# Designing a minibinder against ribonuclease H

The target is ribonuclease H, or possibly one domain of it: MIHSADIYTDGSCNTQNSLGAWVAIILSGEEKTVLSGKVQDTTHNRMELYAVIAGISHAARAFRSLRIYSDSQYVTGLMERREKLTAAGFITSKGTEMRNADLVKEFYALSEHIELTFIKVKAHQKKGVDVNFNIEADKLVRKIMREGI

The starting minibinder is: QNISPDDLAEIFELLFQVIMRNPGKSKEEVREEFEREAKEAGFSDKEISEALRFFPIQFEVGQIKMRQREEAAQ

Predicted complex (target, then binder):
Amino acid sequence: MIHSADIYTDGSCNTQNSLGAWVAIILSGEEKTVLSGKVQDTTHNRMELYAVIAGISHAARAFRSLRIYSDSQYVTGLMERREKLTAAGFITSKGTEMRNADLVKEFYALSEHIELTFIKVKAHQKKGVDVNFNIEADKLVRKIMREGI
Amino acid sequence: QNISPDDLAEIFELLFQVIMRNPGKSKEEVREEFEREAKEAGFSDKEISEALRFFPIQFEVGQIKMRQREEAAQ
Repeated sequence: MIHSADIYTDGSCNTQNSLGAWVAIILSGEEKTVLSGKVQDTTHNRMELYAVIAGISHAARAFRSLRIYSDSQYVTGLMERREKLTAAGFITSKGTEMRNADLVKEFYALSEHIELTFIKVKAHQKKGVDVNFNIEADKLVRKIMREGI
Repeated sequence: QNISPDDLAEIFELLFQVIMRNPGKSKEEVREEFEREAKEAGFSDKEISEALRFFPIQFEVGQIKMRQREEAAQ
């Protein structure tokens, strides 16, 4: 019985027109689900985080242990910043809400209920296992961004 | 008290199914229908509230899945 899933994510944003795209590829056994979207007026980091949240939210219907393959240091760094950001109420030193606070709050809420393990993409590339799915996510993100102009 | 993993999965599935069954409805109409169905199914207020924290992204994912199903049927 398979109790976990692997989620391969990517997100990017064209800085010239602020058009972004995100992809989450969810694998469990023989099943593969691809989620993707296009977002106007966004940023690279927001798309990276959105992809992870969308993938987790969909997979949580069936799985309680998820391995997340992301090369985003922004996203992977959020787990270490949880206590600090929560204590600050997601407010910057200037007294304004931090960037992406809505998504960061959702990410932390998901992590309270689901076992999340972040797998460094570079380490898996050395072994050659699962490299194709992060490459597939990257290709699809780039395709979506090209089509949106 | 903590929500069991199975109960969380069940309420997330209910939320997804309500979204998928109500194409064309507003976010607020779908949220109200979800709340009604979840209460009728016996989920606690805590379980419902927790599921609703994810409603915005679950709604968008549902719209994506609906579009994918429509394209596959053509």

All structures and binding effects here are computed rather than measured, so they could be mistaken.

## E50F + E60D

Q: True or false: with E50F + E60D, the binder is predicted to bind less well than the starting design.

A: False; it is predicted to bind far better. The starting design has no dependable placement on the target, but this variant does. In the binder's third helix, F50 rests against target A109 and H113, and D60 hydrogen-bonds to target Y50. The replacements arrive together, so their shares of the gain are unknown. Both carry forward into the reference, the best design so far.

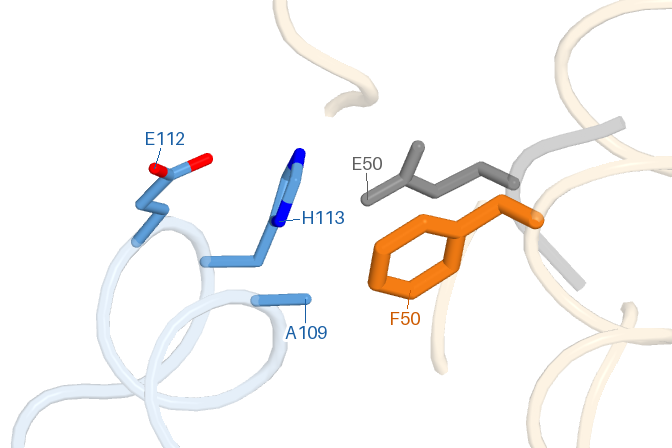
E50F beside target A109, E112 and H113, with the old side chain gray, the new one orange and the target's residues blue. Only one of the repeated predictions is pictured each time, with dashes for its possible hydrogen bonds; some don't hold up in repeat predictions, and the text doesn't count them.

## F50L

Q: Following F50L, how does predicted binding compare with the reference?

A: It is far worse. Leucine still reaches target H113 but loses A109. A flat ring probably covers this helical surface better than a smaller, branched side chain. F50 stays.

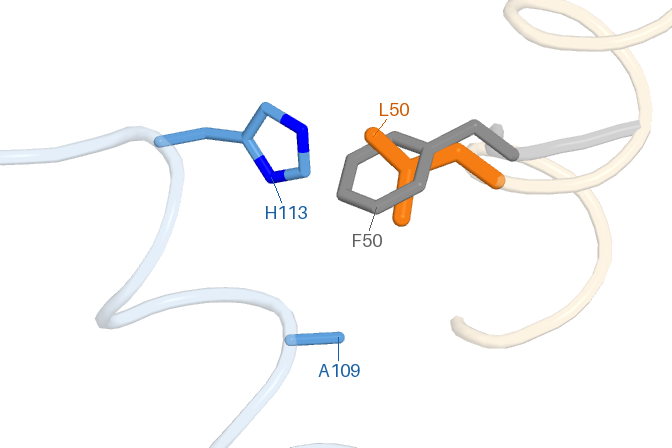
F50L with target A109 and H113.

## L8Y + F54L

Q: Would the L8Y + F54L variant outcompete the reference for the target?

A: No, it is expected to lose by a wide margin. In the binder's first helix, position 8 moves from target I114 to H113. In the third, L54 touches target E106 and L110, as phenylalanine did. New contacts with target L103, A54 and H58 do not rescue the variant. Losing the I114 contact or the ring at 54 could be responsible, and neither replacement is kept.

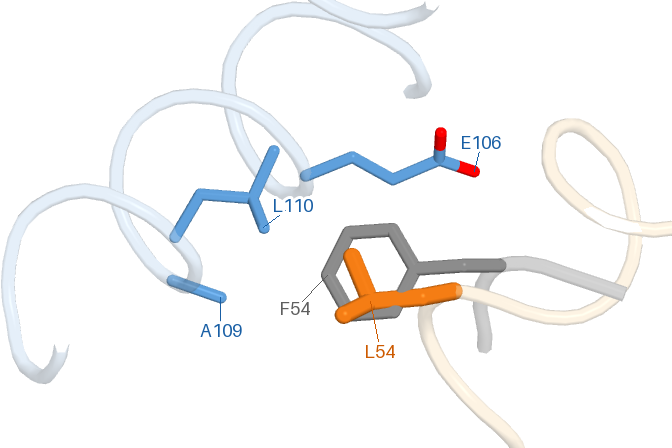
F54L with target E106, A109 and L110.

## F54Y

Q: True or false: F54Y leaves the binder with weaker predicted binding than the reference.

A: False; the prediction improves. Tyrosine keeps the packing against target E106 and L110, extends it to I53 and S57, and hydrogen-bonds to the backbone of E106 and L110. Binder F12 also gains contact with target S57. The site seems to suit a ring with a polar tip, which can both cover nonpolar surface and bond to the main chain. Y54 joins the reference.

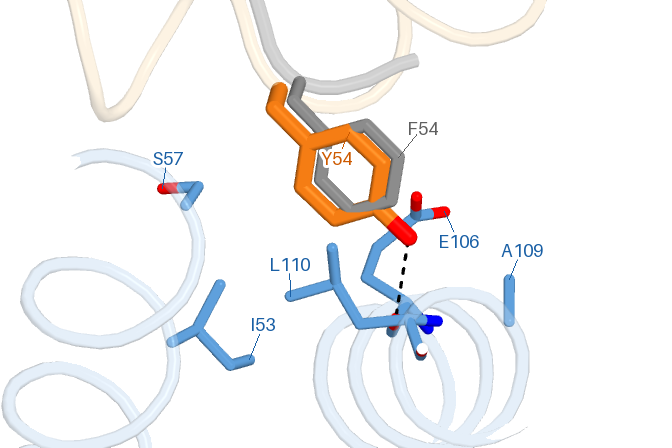
F54Y among target I53, S57, E106, A109 and L110.

## Q58Y

Q: How does the modelled binding of Q58Y compare with the reference?

A: It is worse. Glutamine, in the binder's third helix, packs against target S57 and hydrogen-bonds to it. Tyrosine bonds to that residue's backbone instead and adds packing against target R61. The extra contact does not pay off, perhaps because a slim, flexible amide fits here more easily than a rigid ring. Q58 stays.

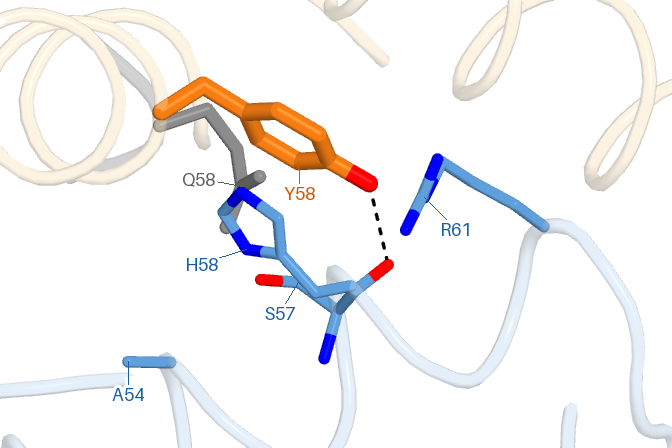
Q58Y near target A54, S57, H58 and R61.

## D6S

Q: Would D6S be expected to beat the reference in a contest for the target?

A: Probably not; they look evenly matched. Aspartate in the binder's first helix forms a salt bridge with target R64, whereas serine finds no lasting partner. Binder F12 also slips off target S57. Salt bridges exposed to water often contribute little, which may apply to this one on a target loop. The reference keeps D6.

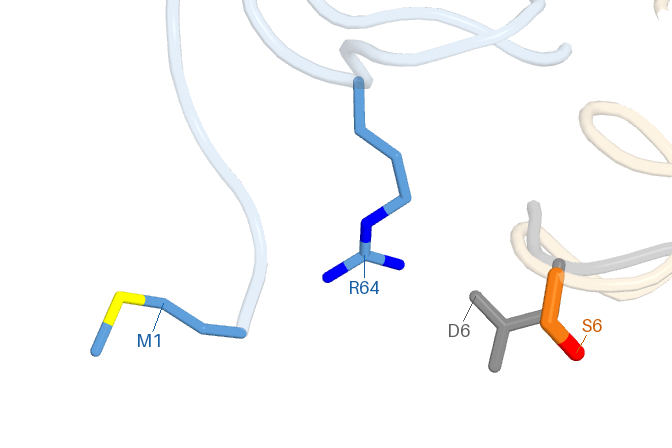
D6S with target M1 and R64.

## Q1N + F50Y

Q: True or false: with Q1N + F50Y, predicted binding falls below that of the reference.

A: True, and far below. At the binder's tip, Q1 only grazes target H113, and asparagine makes no persistent contact. Binder Y50 keeps the packing against target A109 and H113 and adds a hydrogen bond to the A109 backbone, while binder I64 settles against target S36. These contacts do not explain the drop. The new hydroxyl may be awkward to accommodate, but Q1N cannot be ruled out. Both are dropped.

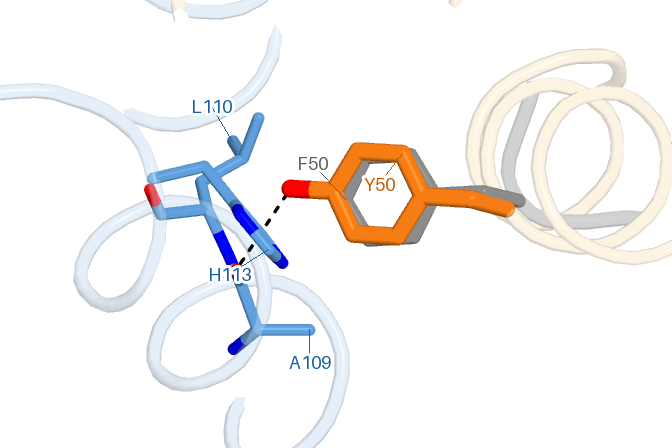
F50Y against target A109, L110 and H113.

## F12N

Q: Following F12N, where does the binder stand against the reference?

A: Its predicted binding is far worse. From the binder's first helix, F12 lies against target S57, A60 and L110. With small, polar asparagine there, the binder has no reliable docked position at all. This suggests that the ring is a hydrophobic anchor, and it is retained.

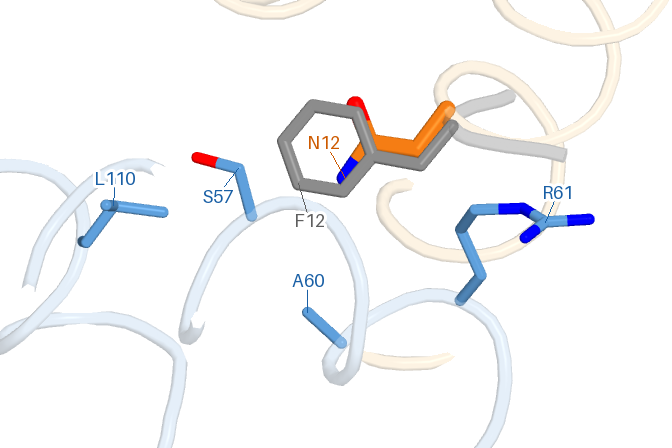
F12N with target S57, A60, R61 and L110.

## E13G

Q: Would the E13G variant win the target from the reference?

A: Probably not; the predictions are about level. The salt bridge between this first-helix glutamate and target R61 disappears, and glycine only brushes the arginine. Meanwhile, binder Q58 gains a hydrogen bond to target H58. Either the bridge is worth little or the new bond offsets its loss. E13 remains.

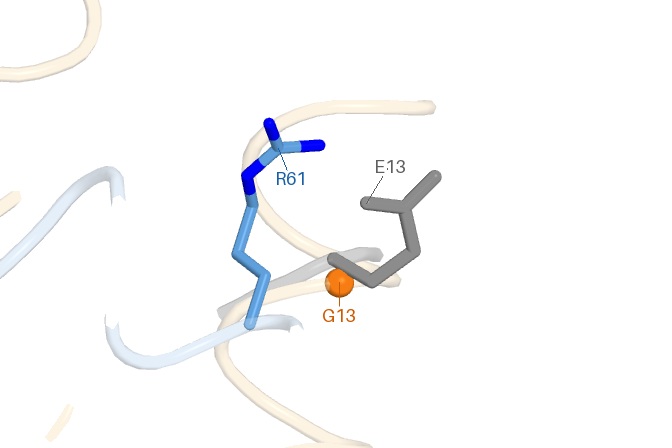
E13G beside target R61.

## A9G

Q: True or false: A9G lowers predicted binding relative to the reference.

A: False; it is expected to bind about as well. Alanine in the binder's first helix packs against target R61, while glycine only skims A60, R61 and R64. The backbone of binder P5 gains a hydrogen bond to target R64, and binder I64 meets target S36. The methyl group appears dispensable, but removing it brings no advantage, so A9 stays.

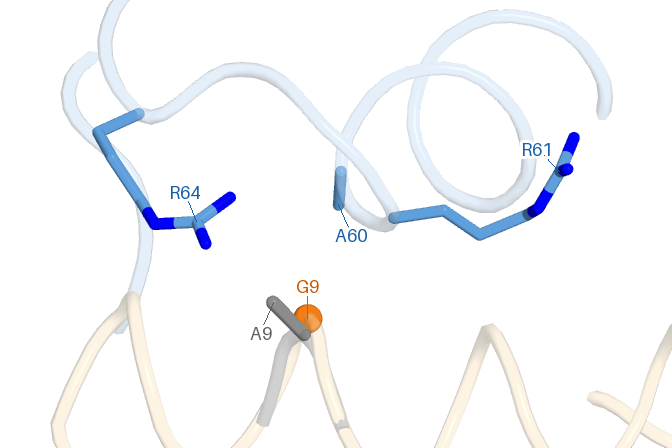
A9G near target A60, R61 and R64.

## F50M

Q: With F50M in place, how does predicted binding compare with the reference?

A: It is much poorer. Methionine keeps target A109 and H113 and adds L110, and binder R53 also reaches target A109. Contacts alone therefore do not account for the result. As with leucine, an aliphatic chain may be a poor substitute for a rigid, flat face against the target's histidine. F50 is kept.

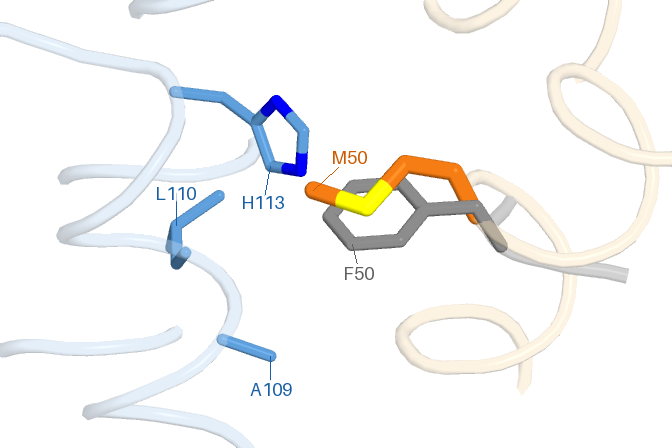
F50M with target A109, L110 and H113.

## F50V

Q: Would the F50V variant outcompete the reference?

A: No, it is predicted to lose heavily. Valine holds neither target A109 nor H113, probably because it is too short to span the gap. Binder I64 picks up target W22 at the other end of the interface, but that does not compensate. The reference is unchanged.

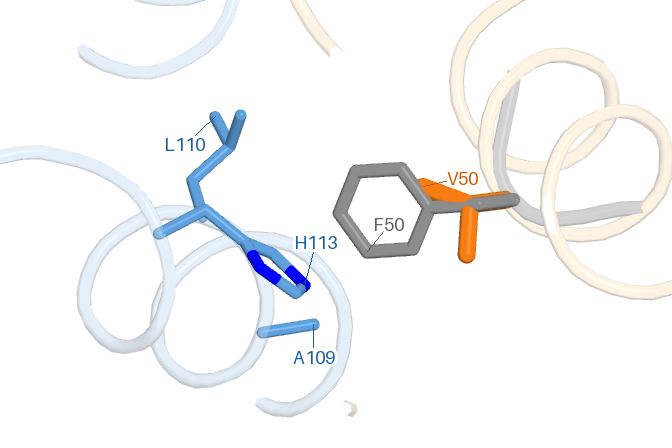
F50V facing target A109, L110 and H113.

## A9H + F12E

Q: True or false: with A9H + F12E, the binder is expected to bind less well than the reference.

A: True, the prediction is worse. Binder H9 only grazes target R61, where alanine packed. Binder E12 abandons target S57, A60 and L110 for a salt bridge with R64, and the whole binder shifts.

Binder F50 and R53 gain contacts with target E112, and R53 also with A109. However, binder D6, L8 and F16 lose target R64, I114 and H58, respectively. Removing the F12 anchor is a plausible cause, though histidine may contribute. Neither replacement is kept.

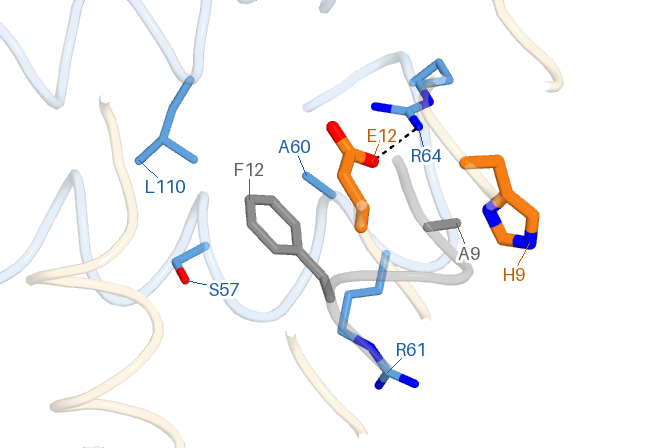
A9H + F12E with target S57, A60, R61, R64 and L110.

## Y54E

Q: Following Y54E, how does the binder fare against the reference?

A: It is predicted to bind far worse. Glutamate still touches target E106 and L110 and hydrogen-bonds to S57, but it loses tyrosine's backbone bonds and the packing against I53. It also puts a negative charge close to target E106. Binder F12 and Q58 lose contacts with target S57, while binder F50 gains target L110 and binder I64 gains W22. Charge repulsion and the missing ring probably both hurt. Y54 stays.

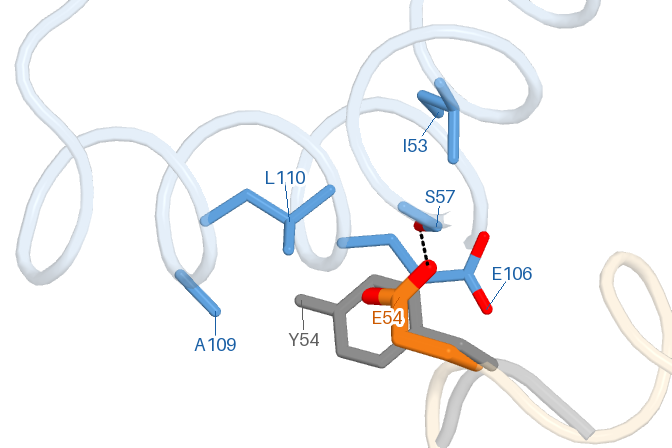
Y54E among target I53, S57, E106, A109 and L110.

## D60Y + I64N

Q: Would D60Y + I64N edge out the reference for the target?

A: Probably not; their predicted binding is similar. Both positions lie in the binder's third helix. Binder Y60 trades aspartate's hydrogen bond to target Y50 for packing against W22, G37 and Y50, plus a bond to the K38 backbone. Binder N64 bonds to the backbone of target S36, which isoleucine hardly touched, and binder Q58 bonds to target H58. The added contacts bring no net gain, though one replacement could be masking the other. Neither carries forward.

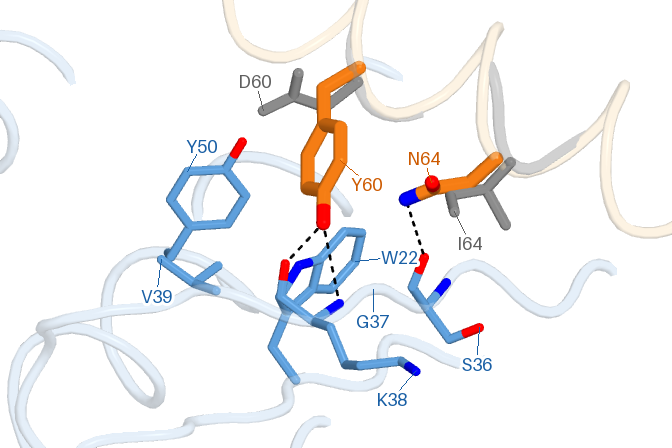
D60Y + I64N beside target W22, S36, G37, K38, V39 and Y50.

## I64V

Q: True or false: with I64V, the binder falls behind the reference in predicted binding.

A: False; it moves ahead. Isoleucine only brushes target S36 and G37, whereas valine packs against S36. Binder Q58 gains hydrogen bonds to target H58 and the A54 backbone, although binder F12 loses target S57. The shorter side chain may let the helix sit more snugly against the target's strand. V64 joins the reference.

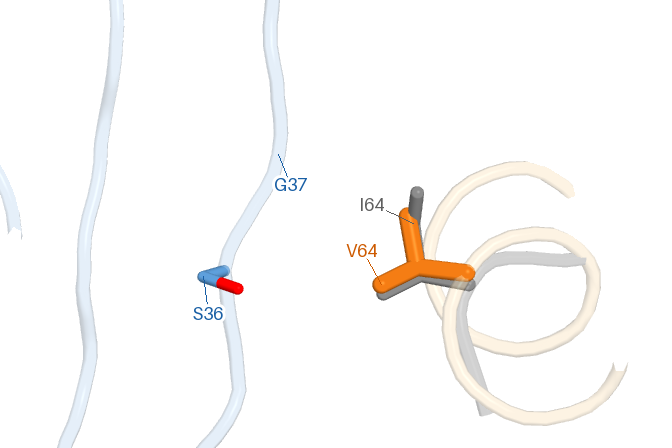
I64V with target S36 and G37.

## F12G + V61A

Q: Following F12G + V61A, how does predicted binding compare with the reference?

A: It is far worse. In the reference, binder F12 lies against target A60, R61 and L110, and binder V61, in the third helix, against target W22. With both trimmed, no convincing binding arrangement remains. The earlier F12N result suggests that losing the ring could be enough, so the importance of V61 is unresolved. Both replacements are discarded.

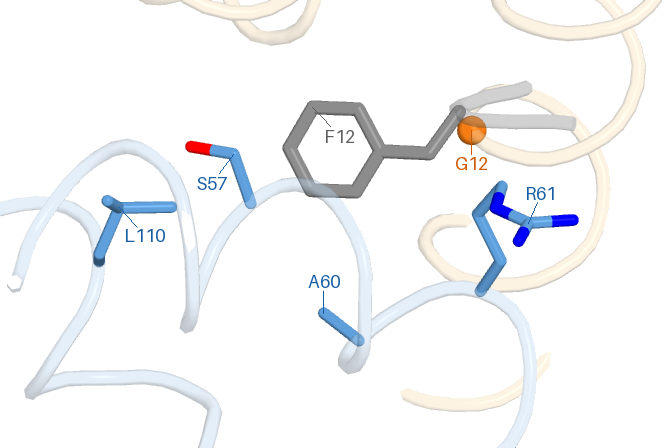
F12G with target S57, A60, R61 and L110.

## The final design

The best design carries E50F + F54Y + E60D + I64V. It has a confidently modelled interface and is predicted to bind far better than the start.

Its sequence is: QNISPDDLAEIFELLFQVIMRNPGKSKEEVREEFEREAKEAGFSDKEISFALRYFPIQFDVGQVKMRQREEAAQ

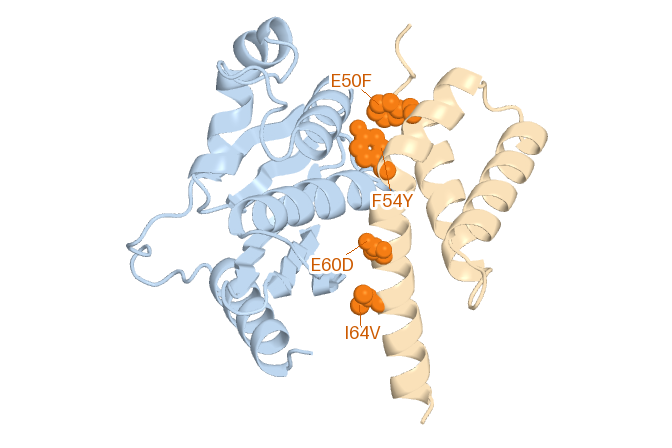
The final complex, with the target pale blue, the binder pale orange and the side chains that differ from the start as orange spheres.

## What this target wants from a binder

The predictions favor aromatic anchors on the binder's first and third helices. Binder position 12 wants phenylalanine against target A60, R61 and L110. Position 50 wants phenylalanine against target A109 and H113. Position 54 does best with tyrosine, which packs among target I53, S57, E106 and L110 and bonds to the target's backbone.

Around these anchors, the predictions favor glutamine over tyrosine at binder position 58, bonding to target A54, S57 and H58, and valine over isoleucine at 64, against target S36. Binder D60 bonds to target Y50, though its separate value is untested. The salt bridges from binder D6 and E13 to target R64 and R61 each look optional, as does the methyl group of binder A9.

The modelled outcomes argue against small or polar residues at binder position 12, aliphatic substitutes at 50, and a negative charge at 54 beside target E106. Tyrosine at 50 and leucine at 54 are also suspect, though each appears only alongside another replacement. Throughout, the predictions seem to reward a well-fitting side chain more than extra contacts.